# Mutating a nanobody against an EAL domain-containing protein

A phenylalanine, presenting its aromatic ring from a strand near a valine-rich loop, marked the binding site on the target, an EAL domain-containing protein from Roseobacteraceae. The binder was a 120-residue nanobody. Every structure and effect on binding described here was a computational prediction, best read as an informed guess, and nothing was measured.

Target sequence: MEGYELLHENSYDYCLCNTLRVEVSQAEEALGAILYAISRNPSGFKVVVEPNIYLAKISERPQEGLPLFRIFFRLHEEKKRVDLLYVDHG

Starting nanobody: QVQLQESGGGLVQAGGSLRLSCAASGSTSGIYLMGWYRQAPGKQRELVAHSLGDVPLYYADSVKGRFTISRDNAKNTVYLQMNSLKPEDTAVYYCNARDLDFDGDEYDYWGQGTQVTVSS

Co-folded model of the target and the binder:
């Protein structure tokens, strides 16, 4: 598999558990597809803090009670690794 | 529309400490990055520290170990604790906030600046 390893920074896990407007299990389920996409092609996302911090966004889904998500991550290209830094609702 | 208000600057002797504060008001929900730049006379503005949400991301090499950025999650306020100050830290310090609009365009907002003067 030619994917990137996703590591959770403590700050990201703190956001999941404490700051989002949904329960952790809902967040993890809602984020699954975008995290997979990040693991496959992280450099395809937008750089929002130079040189290597990227943003991935998921649109809100009101019928499912899910807000917009913004996931911020750092890309370590040489290590084939992504550090998940922060998630919020914008 | 975001407005930034800095406070905490002043005159201090070398070796001393100051704490800068920057409060953001207005339409703040899109702000993802807050930080501090500084500009000494005759020099270009340089980045001192950034925080992504409440996560410190960056410190300039010249301030590592002496300055600490932090953010109060509830107040949209970022702080810069400046310890072991040196005359070289003398500058106007500017708060910066970066926002994303609905279309994903980035916008920077700047405070008016606060003077920090470190006397030898």
């Amino acid at each position: 598999m030619e994917g990137y390893e996703l590591l959770h920074e403590n700050s990201y896990d703190y956001c999941l558990c404490n700051t989002l407007r949904v329960e952790v299990s809902q967040a993890e389920e809602a984020l699954g597809a975008i995290l997979y996409a990040i693991s496959r092609n992280p450099s395809g996302f937008k750089v929002v803090v130079e040189p290597n911090i990227y943003l991935a966004k998921i649109s809100e889904r009101p019928q499912e009670g899910l807000p917009l998500f913004r996931i911020f991550f750092r890309l370590h290209e040489e290590k084939k690794r992504v550090d998940l830094l922060y998630v919020d609702h914008g | 529309q975001v407005q930034l208000q800095e406070s905490g600057g002043g005159l201090v002797q070398a070796g001393g400490s100051l704490r800068l504060s920057c409060a953001a008001s207005g339409s703040t929900s899109g702000i993802y990055l807050m930080g501090w730049y500084r500009q000494a006379p005759g020099k270009q503005r340089e980045l001192v520290a950034h925080s992504l949400g409440d996560v410190p991301l960056y410190y300039a090499d010249s301030v590592k170990g002496r300055f600490t950025i932090s953010r109060d999650n509830a107040k949209n306020t970022v702080y810069l604790q400046m310890n072991s100050l040196k005359p070289e830290d003398t500058a106007v310090y500017y708060c910066n906030a970066r926002d994303l609009d609905f279309d994903g365009d980035e916008y920077d907002y700047w405070g008016q600046g606060t003077q920090v003067t470190v006397s030898s």

Residues were numbered sequentially along each chain, with no antibody numbering scheme. Each trial made one mutation in the best nanobody so far, called the current lead.

## 1. Tyrosine 32 to tryptophan

The binder's Tyr32, in CDR1, hydrogen-bonded to the backbone of target Val48 and rested against Val48 and Phe72. Changing it to tryptophan left a far weaker predicted binder, and the starting design remained the lead. The variant could not be placed reliably on the target. Tryptophan is bulkier and lacks the hydroxyl, so it may have spoiled both the fit and the hydrogen bond.

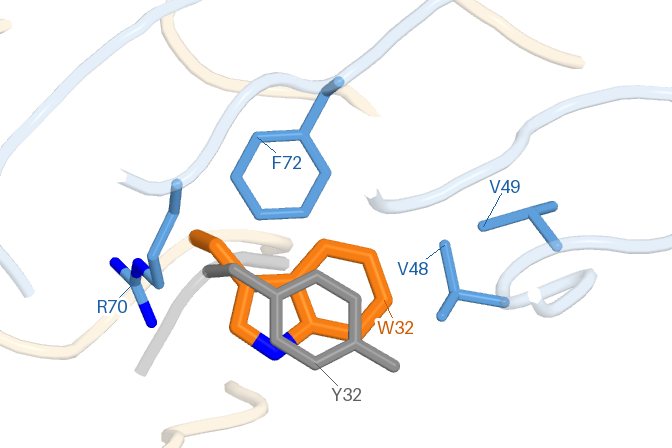
Tyrosine 32 to tryptophan, with the old side chain in gray, the new one in orange, and target Val48, Val49, Arg70 and Phe72 in blue. Each close-up shows one of several predicted models, with close polar atoms joined by dashes; some don't hold up in repeat predictions, and the text doesn't count them.

## 2. Glutamate 106 to valine

Glu106, in the binder's CDR3, lay against target Lys46. The predicted affinity with valine here exceeded that of the current lead, and the variant took its place. Val106 packed against target Val48 instead, while binder Leu57 lost its contact with target Val49. A small nonpolar side chain probably suited the valine-rich loop better than a carboxylate, which is costly to strip of water.

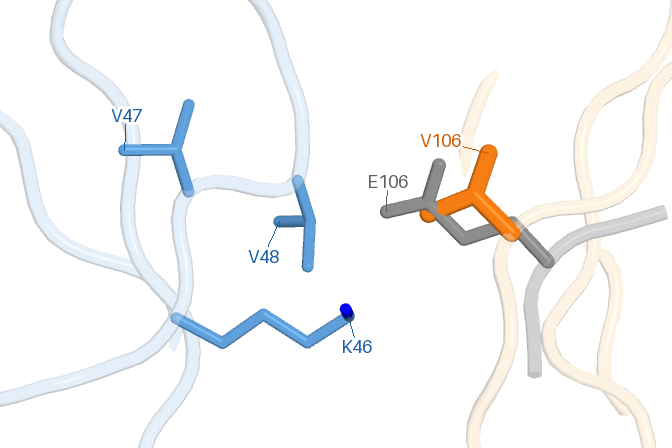
Glutamate 106 to valine, with target Lys46, Val47 and Val48.

## 3. Leucine 100 to glutamine

The binder's Leu100, also in CDR3, only grazed target Val48 and Leu55. With glutamine in its place, the nanobody was expected to bind about as tightly, and the mutation was not kept. Gln100 formed a hydrogen bond to target Lys57. Such a bond at the edge of an interface competes with water, which may explain the lack of gain.

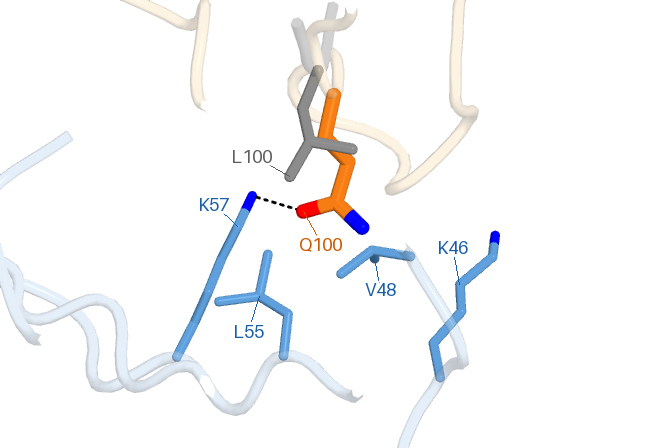
Leucine 100 to glutamine, with target Lys46, Val48, Leu55 and Lys57.

## 4. Tyrosine 32 to isoleucine

Isoleucine replaced the binder tyrosine that bonded to the target's Val48 backbone and touched Phe72. In silico, this lowered affinity sharply, and the lead was unchanged. No dependable binding arrangement emerged. Isoleucine is hydrophobic, but it has neither a flat ring nor a group able to make that hydrogen bond.

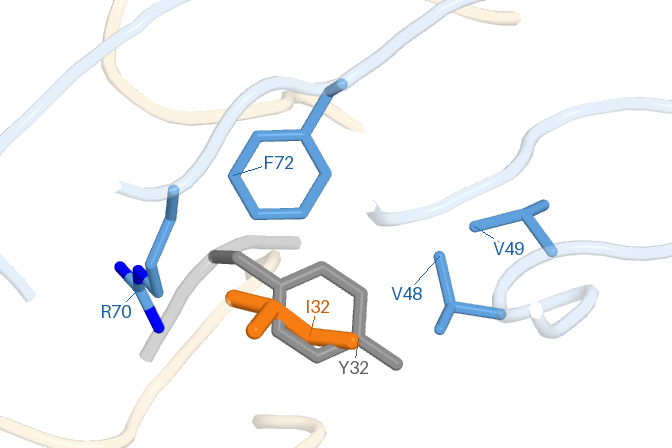
Tyrosine 32 to isoleucine, with target Val48, Val49, Arg70 and Phe72.

## 5. Leucine 52 to methionine

Leu52, in the binder's CDR2, nestled against target Phe72, Leu85 and Tyr86, a hydrophobic patch on the strands. Methionine made for a much weaker predicted binder and was discarded. The variant's position on the target was uncertain. The two residues are similar in volume, which suggested that the patch favored leucine's branched shape over a longer, more flexible chain.

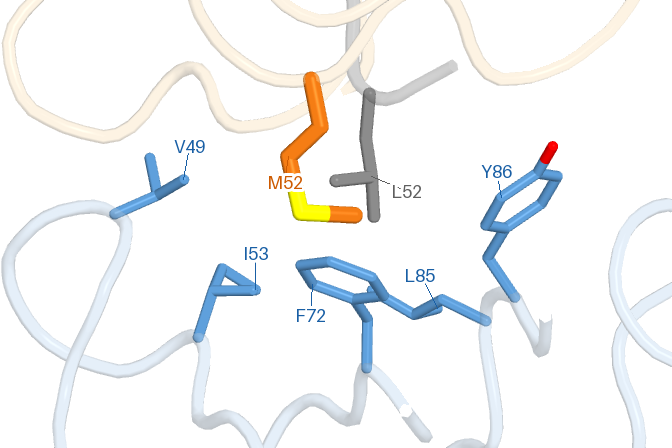
Leucine 52 to methionine, with target Val49, Ile53, Phe72, Leu85 and Tyr86.

## 6. Glycine 53 to threonine

The binder's Gly53, in CDR2, made only marginal contact with target Tyr86. The computed affinity with threonine trailed that of the current lead, so glycine stayed. Thr53 packed against Tyr86, but binder Leu52 lost its own contact with that ring. The added side chain seemed to have displaced a more useful interaction.

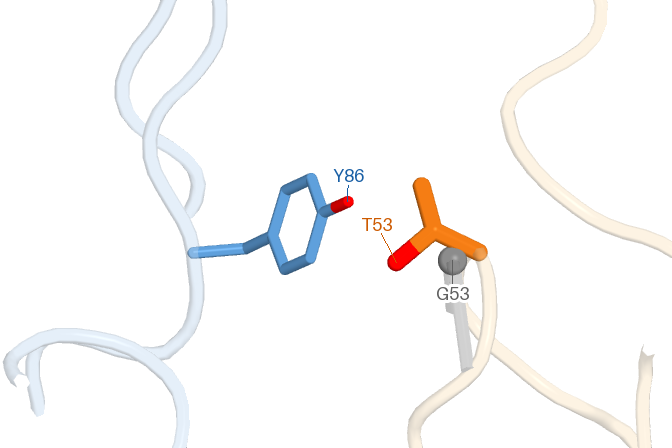
Glycine 53 to threonine, with target Tyr86.

## 7. Leucine 52 to phenylalanine

Phenylalanine replaced the binder leucine that sat against target Phe72, Leu85 and Tyr86. The resulting nanobody was predicted to bind less tightly and was set aside. Phe52 still touched both aromatic residues but no longer reached Leu85. A rigid, flat ring probably followed the contour of the patch less well than leucine's forked tip.

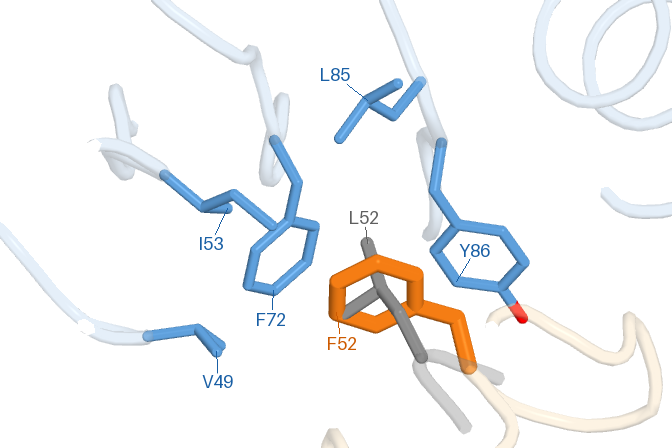
Leucine 52 to phenylalanine, with target Val49, Ile53, Phe72, Leu85 and Tyr86.

## 8. Leucine 100 to arginine

Binder Leu100, lightly brushing target Val48 and Leu55, was changed to arginine. In silico, affinity fell steeply, and leucine was retained. Arg100 packed against Leu55, a contact that did not explain the loss. Since neutral glutamine had been tolerated, one plausible cause was the positive charge brought near target Lys46 and Lys57.

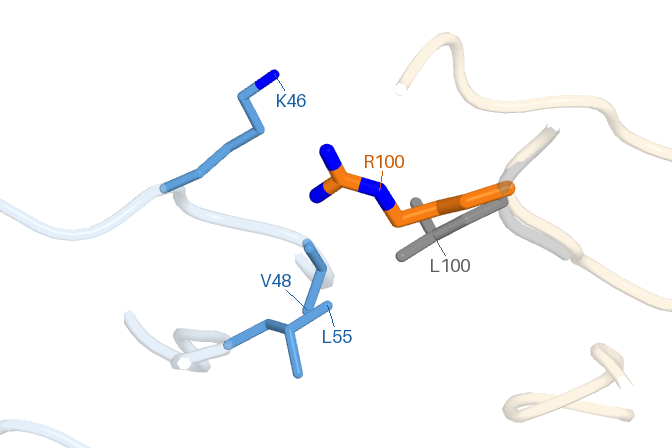
Leucine 100 to arginine, with target Lys46, Val48 and Leu55.

## 9. Isoleucine 31 to glutamine

Ile31, in the binder's CDR1, scarcely met target Arg70. Glutamine here left a far weaker predicted binder, and the lead stood. No trustworthy complex was obtained, and so faint an original contact could not account for that. Isoleucine may have helped to shape the loop between binder Gly30, whose backbone hydrogen-bonded to Arg70, and Tyr32.

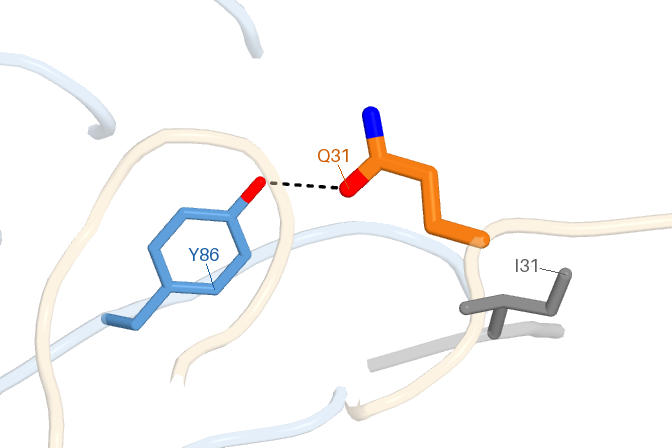
Isoleucine 31 to glutamine, with target Tyr86.

## 10. Aspartate 54 to glutamate

The binder's Asp54, in CDR2, sat at the fringe of target Tyr86. The predicted affinity with glutamate roughly equaled that of the current lead, which was kept. Glu54 touched Tyr86 just as lightly. The same charge on a slightly longer side chain apparently found nothing new to engage.

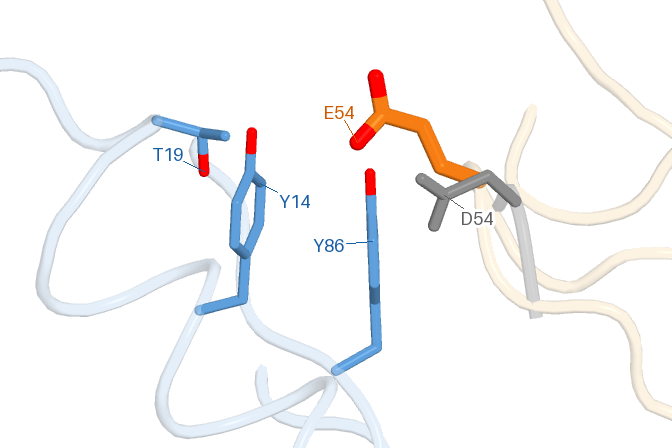
Aspartate 54 to glutamate, with target Tyr14, Thr19 and Tyr86.

## 11. Tyrosine 32 to leucine

Leucine took the place of binder Tyr32, which bridged target Val48 and Phe72 and bonded to the Val48 backbone. This variant was expected to bind much less tightly and was dropped. It settled into no convincing orientation. As with isoleucine, hydrophobic bulk alone seemed unable to stand in for a ring tipped with a hydroxyl.

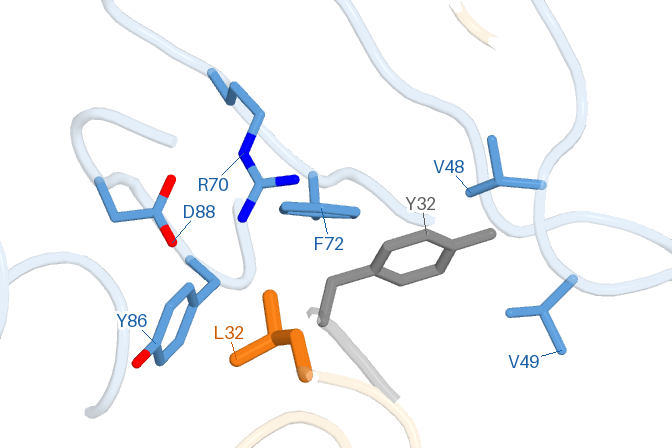
Tyrosine 32 to leucine, with target Val48, Val49, Arg70, Phe72, Tyr86 and Asp88.

## 12. Serine 29 to glycine

Ser29, in the binder's CDR1, skimmed target Arg70 and Gly90. In silico, replacing it with glycine greatly reduced affinity, so serine remained. How the variant bound could not be established, and serine's slight contacts offered little explanation. A second glycine beside binder Gly30 may have made the loop too flexible.

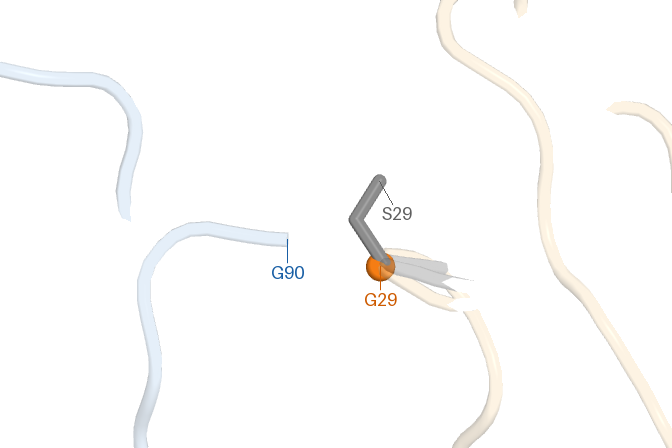
Serine 29 to glycine, overlaid on the current lead's pose, with target Gly90.

## 13. Leucine 52 to alanine

Binder Leu52, in contact with target Phe72, Leu85 and Tyr86, was shortened to alanine. This produced a far weaker predicted binder, which was not pursued. The variant had no well-defined placement. A lone methyl group presumably left the hydrophobic patch unfilled, and together with methionine and phenylalanine it suggested that both size and shape mattered here.

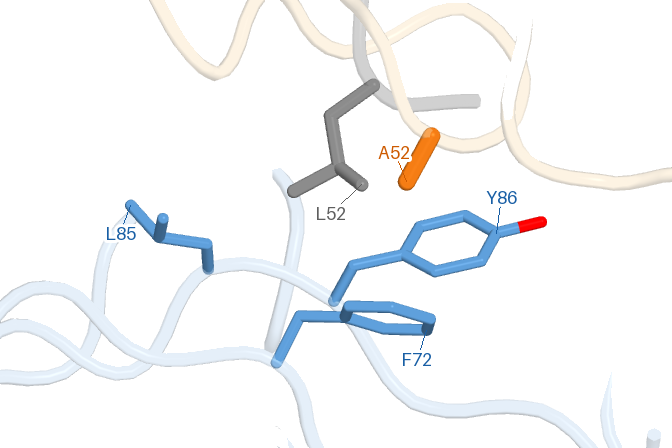
Leucine 52 to alanine, with target Phe72, Leu85 and Tyr86.

## 14. Valine 55 to phenylalanine

Val55, in the binder's CDR2, lay against Ser11 on a target helix and Tyr86 on a strand. The computed affinity with phenylalanine surpassed that of the current lead, and this variant, also carrying Val106, became the new lead. Phe55 kept both contacts and extended to target Tyr14 on the helix. The ring probably filled space between helix and strand that valine was too short to reach, gaining an aromatic neighbor in the process.

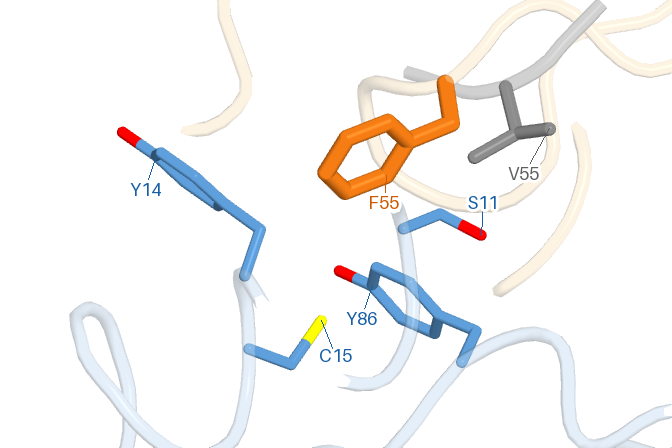
Valine 55 to phenylalanine, with target Ser11, Tyr14, Cys15 and Tyr86.

## 15. Leucine 52 to phenylalanine, alongside Phe55

In the new lead, binder Leu52 still rested on target Phe72, Leu85 and Tyr86, and phenylalanine was tried there again. The nanobody was predicted to bind far less tightly, so leucine stayed. Phe52 touched target Ile53, Phe72 and Tyr86 but once more missed Leu85. Reaching Ile53 apparently did not make up for the poorer fit, and a second large ring in CDR2 may have added crowding.

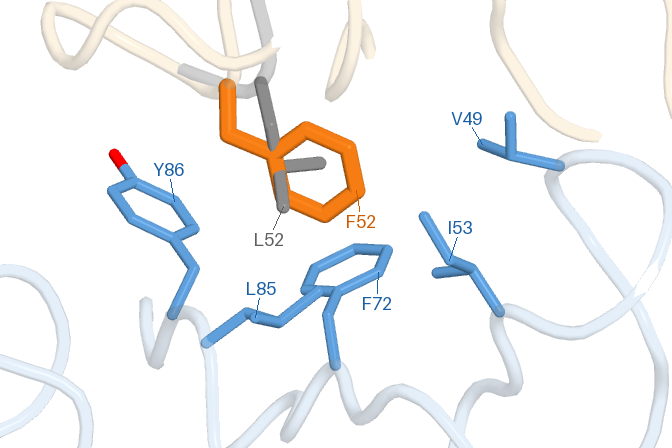
Leucine 52 to phenylalanine, with target Val49, Ile53, Phe72, Leu85 and Tyr86.

## 16. Valine 106 to leucine

The binder's Val106, which leaned on target Val48, was enlarged to leucine. In silico, this lowered affinity, and valine was retained. Leu106 touched both Val48 and Lys46, but the salt bridge between binder Asp105 and target Lys46 was lost. Like the original glutamate, leucine reached that lysine, so the shorter valine may have done better by leaving it free to pair with Asp105.

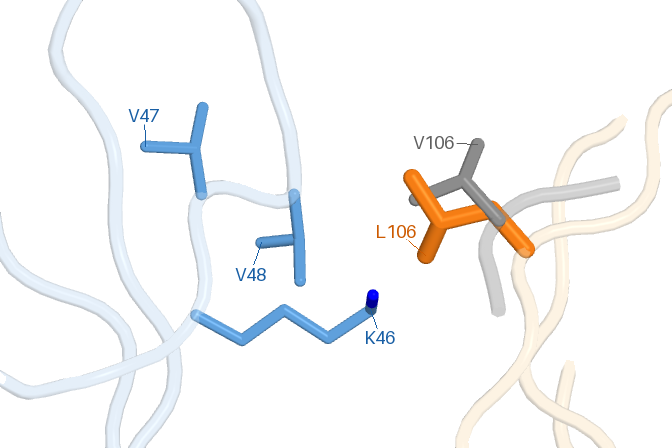
Valine 106 to leucine, with target Lys46, Val47 and Val48.

## 17. Tyrosine 32 to glutamine

Glutamine was substituted for binder Tyr32, with its hydrogen bond to the target's Val48 backbone and its packing against Val48 and Phe72. The result was a much weaker predicted binder, and the lead held. Gln32 hydrogen-bonded to target Arg70 instead, and the nanobody shifted. Binder Leu33 gained contact with target Val48, and binder Leu47 and His50 with target Val49. Meanwhile, the binder's Gly30, Leu52 and Phe55 lost their interactions with the target's Arg70, Leu85 and Tyr14, respectively. Tyrosine thus appeared to fix the position of the whole interface through a pairing of ring and hydroxyl that no replacement supplied.

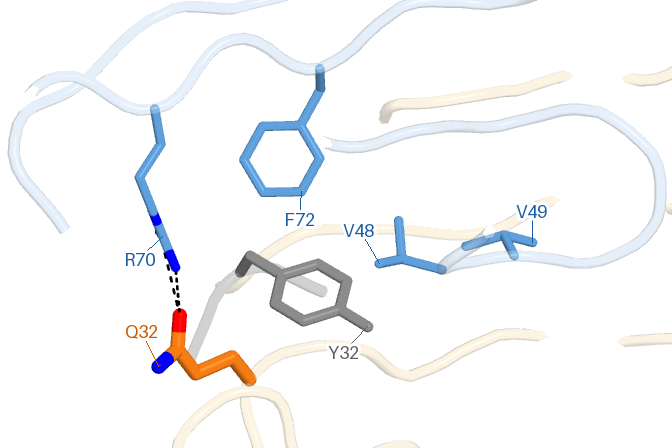
Tyrosine 32 to glutamine, with target Val48, Val49, Arg70 and Phe72.

## 18. Leucine 57 to phenylalanine

Leu57, in the binder's CDR2, sat against target Ile53. The predicted affinity with phenylalanine fell short of that of the current lead, and the mutation was not adopted. Phe57 kept Ile53 and added target Leu85, while binder Phe55 gained target Cys15. These extra contacts did not explain the decline, although the larger ring may have strained the packing.

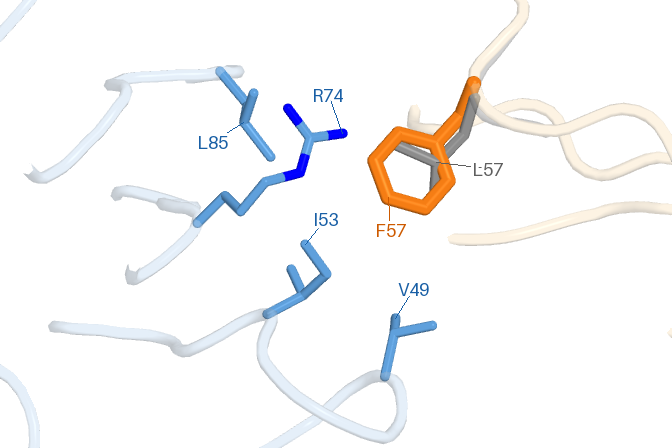
Leucine 57 to phenylalanine, with target Val49, Ile53, Arg74 and Leu85.

## The best design

The overall best nanobody carried two mutations, glutamate 106 to valine and valine 55 to phenylalanine. It was predicted to bind far better than the starting design, though its modelled interface was only moderately certain.

Final nanobody: QVQLQESGGGLVQAGGSLRLSCAASGSTSGIYLMGWYRQAPGKQRELVAHSLGDFPLYYADSVKGRFTISRDNAKNTVYLQMNSLKPEDTAVYYCNARDLDFDGDVYDYWGQGTQVTVSS

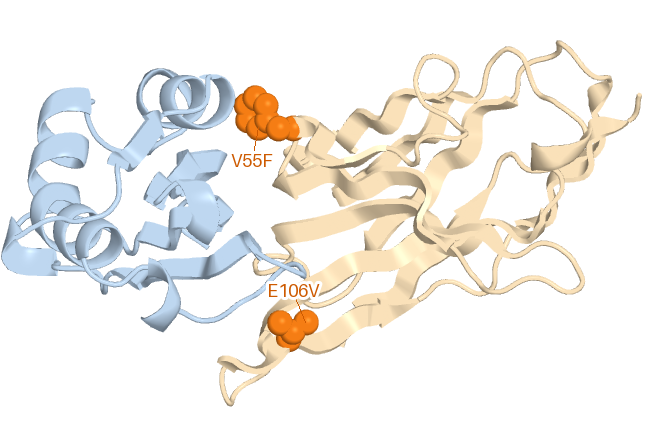
The whole final complex, with the target in pale blue, the binder in pale orange, and the side chains that differ from the start as orange spheres.

## What this target wanted from a binder

The predictions favored a largely hydrophobic interface built on two binder residues: tyrosine at 32, to bond to the target's Val48 backbone and cover Val48 and Phe72, and leucine at 52, to fit against Phe72, Leu85 and Tyr86. Every substitution tried at either position reduced predicted affinity. Around them, the favored residues were an aromatic phenylalanine at 55, reaching target Tyr14 and Tyr86, a compact valine at 106 against target Val48, and leucine at 57 against target Ile53.

Further support came from binder Leu33 on target Val49, the Gly30 backbone bonding to target Arg70, Arg98 bonding to the target's Val48 backbone, and Asp105 pairing with target Lys46. These four binder positions were never mutated, so their importance remained untested.

The predictions tolerated glutamate at binder position 54 and glutamine at 100. They disfavored arginine at 100, added bulk at 53 or 57, anything longer than valine among the residues tried at 106, and the CDR1 changes at 29 and 31, even though those residues hardly touched the target. New contacts were no guarantee of a predicted gain, especially when they displaced Leu52's packing or the Asp105 salt bridge.